# Tuning a nanobody against bacterial thiamine-phosphate synthase

The surface this nanobody covers on thiamine-phosphate synthase is mostly loops and helix ends, together with the enzyme's N-terminal stretch. It mixes hydrophobic side chains, charges and exposed backbone.

Target: MSLHPFPYQLYLVISEADCMGRNFVKVAEQAILGGVDVIQLREKNSSTDSFLTKALQLIELTEKYSIPLIINDHVEVAEKINAAGIHVGNSDAAPTYLRQQTHLSKKIIGYSIEYLSQLDNEQTAVSDYLGISPVFSTDTKTDTVTEWGLEGIKTIRQLTDKPLVAIGHIHSGNAKEVINAGADCIAVVSAICGAPDPQKAAYQLKNEILK

Starting nanobody: EVQLLESGGGLVQAGDSLRLSCAASGRTSSIYTMGWFRQAPGKEREFVAAIDWFPEYTYYADSVKGRFTISRDNAKNTVYLQMNSLKPEDTAIYYCAAKTREDRLPISSPESWSYWGQGTQVTVSS

All structures here, and all verdicts on whether binding rises, falls or holds, are computed rather than measured. Numbering is sequential along each chain and follows no antibody scheme. Each variant is built on and compared with the reference, meaning the best design so far.

## Y32→T + F54→W

Y32→T + F54→W is flagged as probably tighter than the starting design. In CDR2, F54 rests only on target P5, whereas the larger W54 spreads over target P5, F6, P7, I108 and D128, although binder P55 loses target H4. CDR1 position 32 has no stable contact before or after, so extra burial by tryptophan is the likelier cause. Both substitutions carry forward.

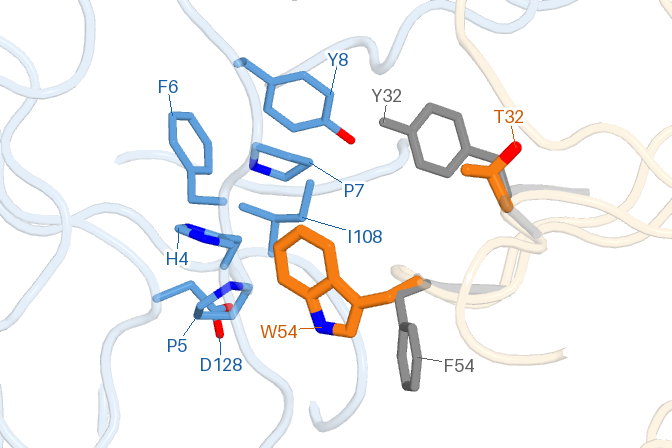
F54→W and Y32→T near target P5, F6, P7, I108 and D128, with old side chains gray, new ones orange and target residues blue. Throughout, dashed lines are the polar contacts of just the one model drawn; only those that persist from model to model count as bonds in the text.

## E56→Y + R101→P

Benchmarked against the reference, E56→Y + R101→P ranks higher for predicted binding. Neither position 56 in CDR2 nor 101 in CDR3 holds a lasting contact before or after, so the contacts don't explain the gain. Both substitutions join the reference.

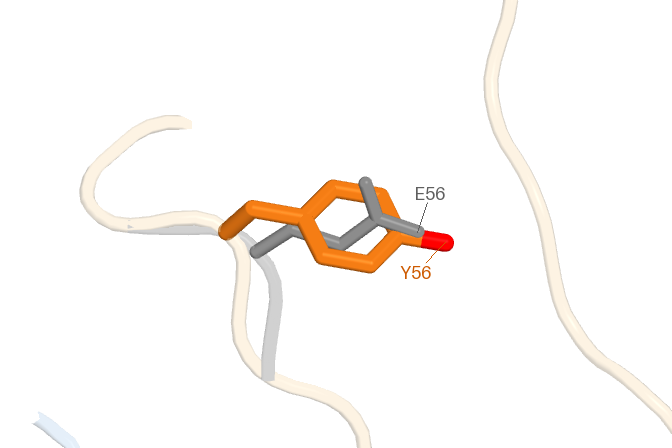
E56→Y, with no target residue near enough to draw.

## S29→I + I107→Q

Once S29→I + I107→Q is introduced, the nanobody is predicted to bind far more weakly and cannot be placed reliably. S29 in CDR1 only grazes target M1, while I107 in CDR3 lies against target S66 and shares a backbone hydrogen bond with target K64. Glutamine could keep that bond, but may pack too poorly to hold the loop there. The reference stands.

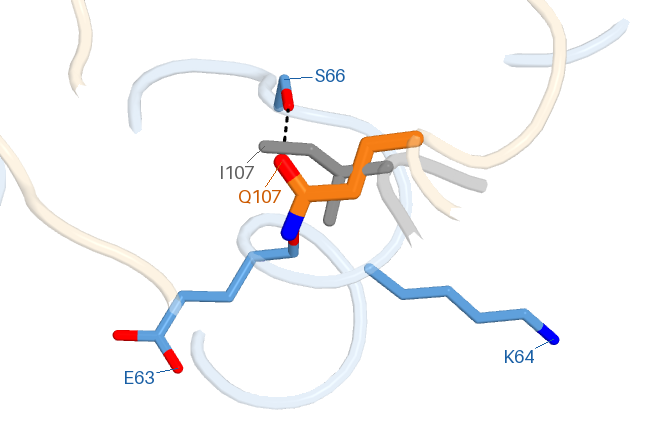
I107→Q beside target E63, K64 and S66.

## W53→H + Y59→F

As for W53→H + Y59→F, the nanobody ends up binding much worse in the model, with no dependable pose. In the reference's CDR2, W53 touches target M1 and Y59 covers target E63 and S66. The smaller ring at 53 or the missing hydroxyl beside that polar patch could be responsible. Neither is kept.

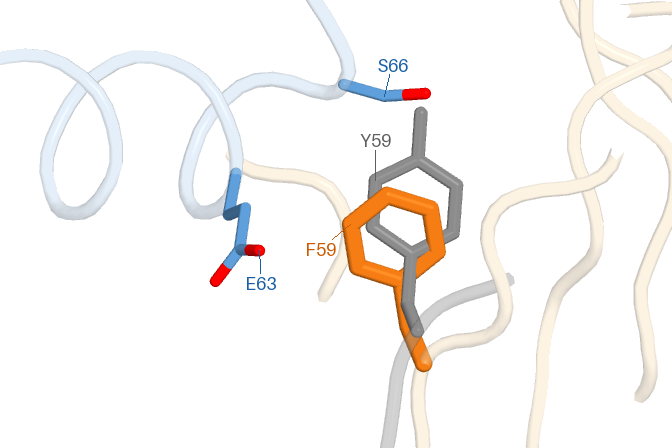
Y59→F beside target E63 and S66.

## W54→T + Y57→F + Y59→L + P106→V

W54→T + Y57→F + Y59→L + P106→V makes predicted binding far worse, and the placement becomes uncertain. Threonine is too small to span W54's patch, and phenylalanine cannot make Y57's hydrogen bond to target E63. Y59's packing and CDR3 P106's fit against target K64 and Y65 are also at stake, so no single cause stands out. The set is dropped.

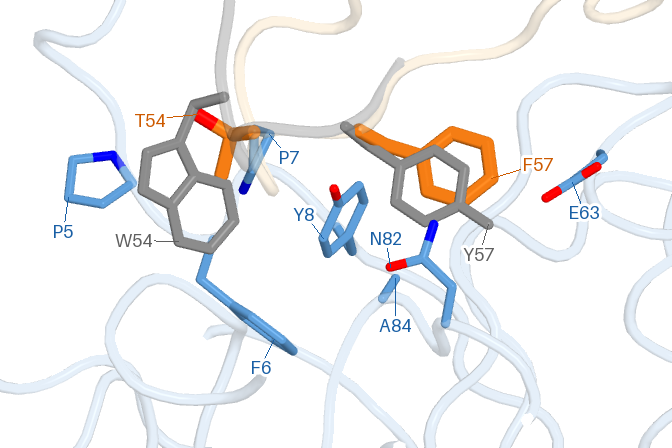
Y57→F and W54→T overlaid on the reference pose, near target P5 to Y8, E63, N82 and A84.

## W53→I + W54→L + R104→D + P106→W

W53→I + W54→L + R104→D + P106→W is probably much looser than the reference and yields no trustworthy complex. In the reference, CDR3's R104 forms a salt bridge with target D37 and hydrogen bonds to the backbone of target G35 and V36. Aspartate would presumably repel D37. Shrinking both tryptophans and enlarging position 106 may also hurt, and none of it carries forward.

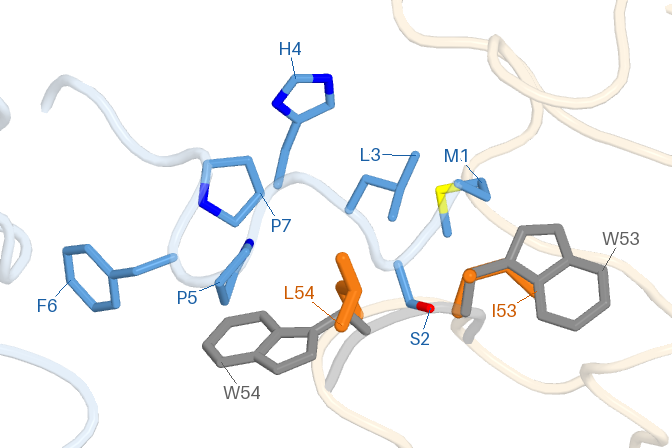
W54→L and W53→I overlaid on the reference pose, along target M1 to P7.

## P55→E + Y57→T

Against the reference, P55→E + Y57→T ranks far lower for computed binding, without a settled pose. Binder P55 normally sits on target I108, a hydrophobic partner ill suited to glutamate. Y57 lies across target E63, N82 and A84, hydrogen bonding to E63 and the N82 backbone, a reach threonine probably lacks. The reference is unchanged.

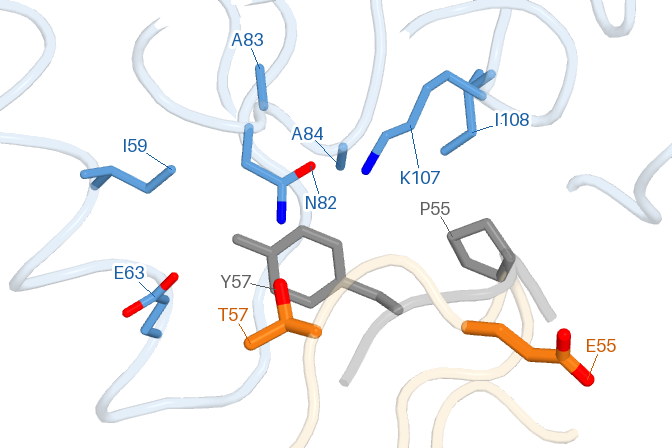
Y57→T and P55→E among target E63, N82, A84, K107 and I108.

## I31→T + W54→F

With I31→T + W54→F, the nanobody is expected to become a much weaker binder. Position 31 in CDR1 loses only a faint touch on target M1. F54 contacts just target H4 and P5, where W54 covers target P5 to Y8, I108 and D128. This mirrors the first variant and supports tryptophan at 54, though neither comparison isolates it. The pair is discarded.

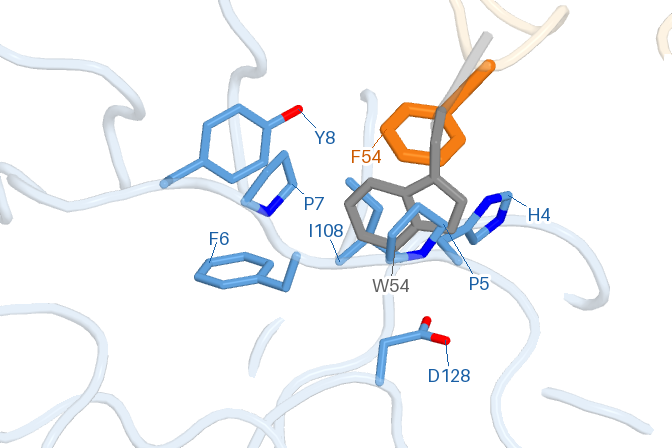
W54→F against target H4 to Y8, I108 and D128.

## Y59→F + K99→S + L105→Y + P106→Y

Y59→F + K99→S + L105→Y + P106→Y ends up far worse for modelled binding, with no reliable placement. CDR3's K99 and L105 only brush target S66 and Y65, respectively. The firmer contacts belong to Y59 and P106, so I suspect the lost hydroxyl or the swap of a compact, rigid proline for a bulky ring. The reference stays.

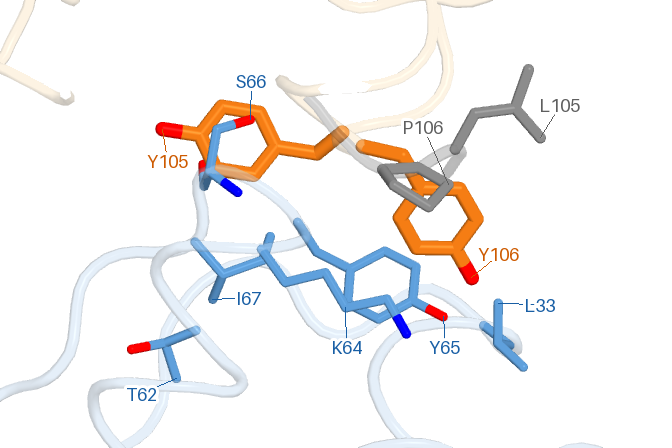
L105→Y and P106→Y overlaid on the reference pose, near target L33, K64, Y65 and S66.

## W53→P + P101→L

W53→P + P101→L is predicted to make the nanobody bind much worse, leaving its orientation unresolved. Proline removes the ring that meets target M1 and may distort CDR2 right beside W54. P101 has no persistent contact, but replacing it could loosen CDR3. Neither substitution is retained.

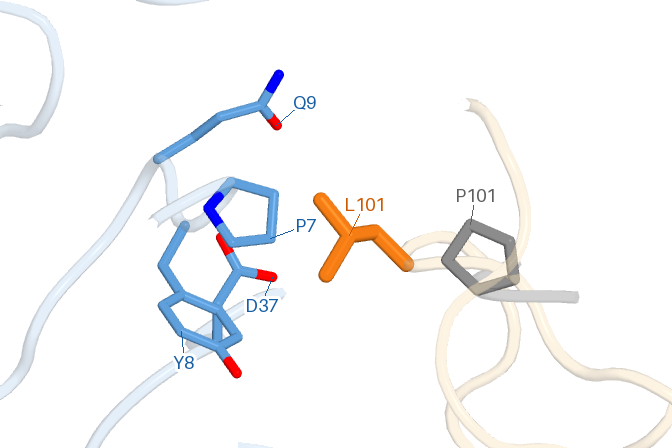
P101→L near target P7, Y8, Q9 and D37.

## T32→R + Y59→I

T32→R + Y59→I comes out as probably far looser than the reference, with no convincing pose. Branched isoleucine may be a poor stand-in for the flat ring lying on target E63 and S66. T32 has no regular contact to lose, though arginine adds bulk and charge. Both are set aside.

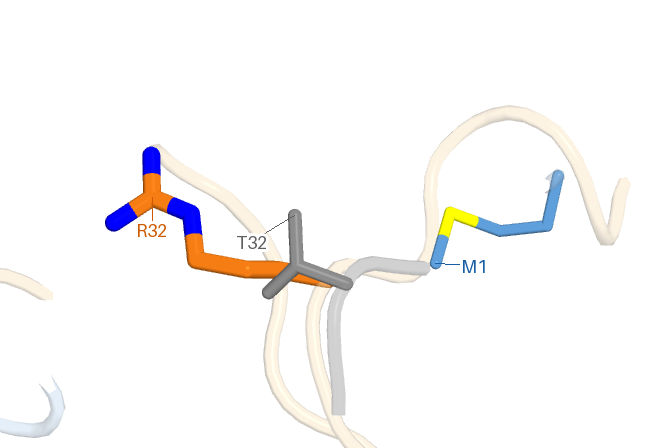
T32→R overlaid on the reference pose, near target M1.

## P55→E + Y59→Q

Compared with the reference, P55→E + Y59→Q ranks much lower for predicted binding and cannot be positioned with confidence. Two rings, one on target I108 and one on target E63 and S66, give way to flexible polar chains, which plausibly costs both packing and loop rigidity. The reference holds.

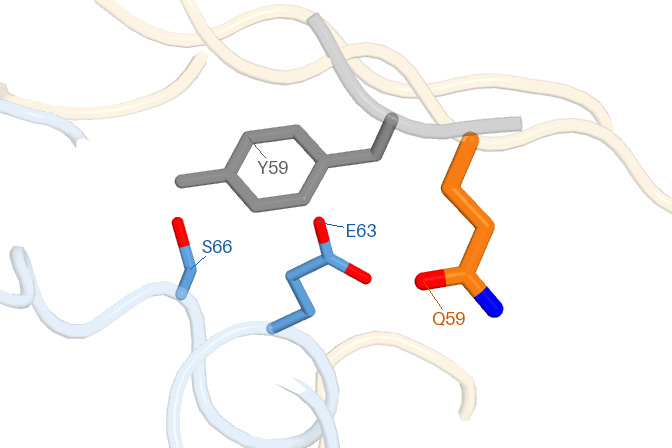
Y59→Q beside target E63 and S66.

## T32→M + I107→Y

Once T32→M + I107→Y is in place, computed binding becomes far weaker and no clear pose emerges. Of the two original residues, only I107 engages the target, at K64 and S66. Tyrosine here, like glutamine earlier, may fit too poorly to preserve the close backbone pairing. This pair is also dropped.

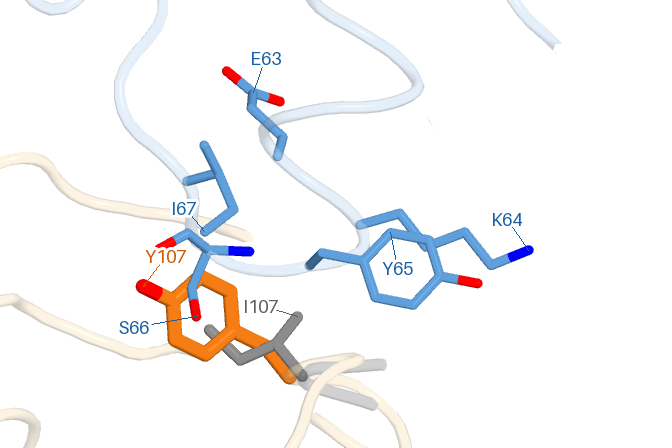
I107→Y along target E63 to I67.

## D52→N + W53→M + Y56→D + E102→S

As for D52→N + W53→M + Y56→D + E102→S, the nanobody ends up with better predicted binding. Unlike Y56, D56 engages the target, resting on K106 and making backbone hydrogen bonds with K106 and K107. Its negative charge plausibly suits those lysines. N52, like D52, has no stable contact, and M53 gives up target M1. S102 newly skims target D37 and I67, and removing an acid near D37 may help. The credit cannot be divided, and all four enter the reference.

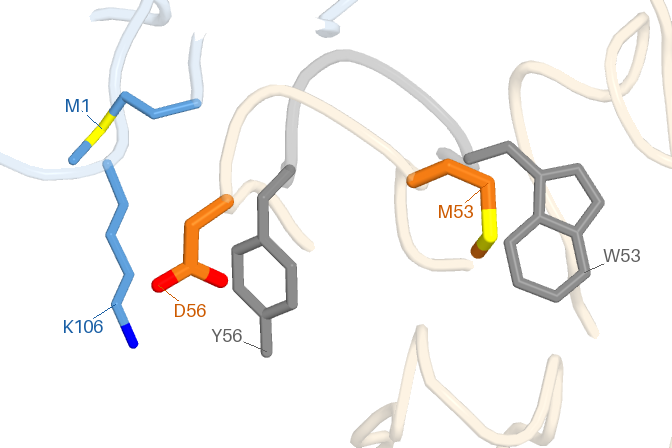
Y56→D and W53→M with target M1 and K106.

## D56→S + Y57→F + R104→H + P106→Y

D56→S + Y57→F + R104→H + P106→Y makes modelled binding much worse, with no credible placement. It removes the charge beside target K106 and the hydroxyl that bonds to target E63. It also replaces R104, now lying on target L33 to G35, and P106 on target K64 and Y65. Any of these could matter, and none is kept.

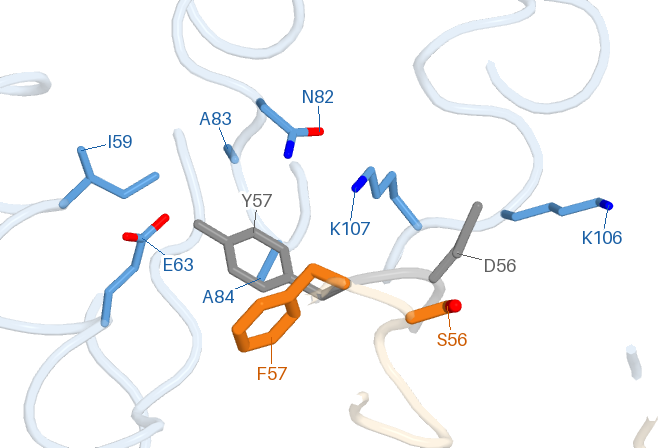
Y57→F and D56→S overlaid on the reference pose, near target E63, N82, A84, K106 and K107.

## The resulting design

The best design carries Y32→T + D52→N + W53→M + F54→W + E56→D + R101→P + E102→S. It is predicted to bind far better than the start, with a confidently modelled interface.

Sequence: EVQLLESGGGLVQAGDSLRLSCAASGRTSSITTMGWFRQAPGKEREFVAAINMWPDYTYYADSVKGRFTISRDNAKNTVYLQMNSLKPEDTAIYYCAAKTPSDRLPISSPESWSYWGQGTQVTVSS

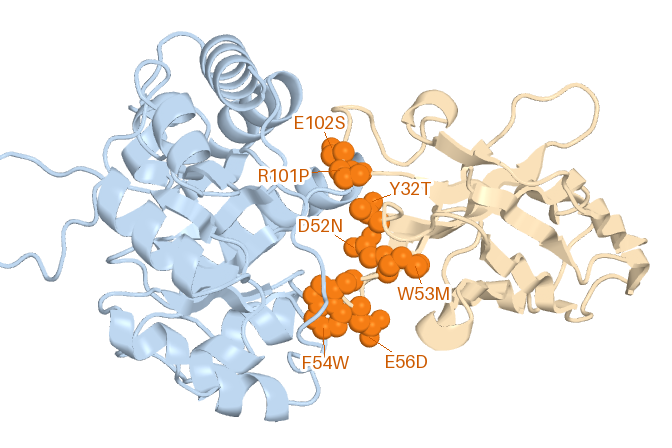
The whole complex, with the target pale blue, the nanobody pale orange and side chains that differ from the start as orange spheres.

## What this target wants

The predictions favor an interface led by CDR2. Position 54 suits tryptophan, which in the best design has shifted onto target H4, K106 and K107 and hydrogen bonds to target D128. Next come a compact proline at 55 for target I108, an aspartate at 56 beside the target's lysines, and tyrosines at 57 and 59 around target E63, with Y57 supplying a hydrogen bond.

In CDR3, they favor P101 on target P7, a long arginine at 104 across target L33 to G35, and the nonpolar P106 and I107 along target K64 to S66. Binder W53 and the salt bridge to target D37 appear dispensable, since the best design has neither.

They disfavor variants that shrink 54, put an acid at 55, replace either tyrosine, or disturb 104, 106 or 107. Every variant combines substitutions, so treat these single-position preferences as inferences.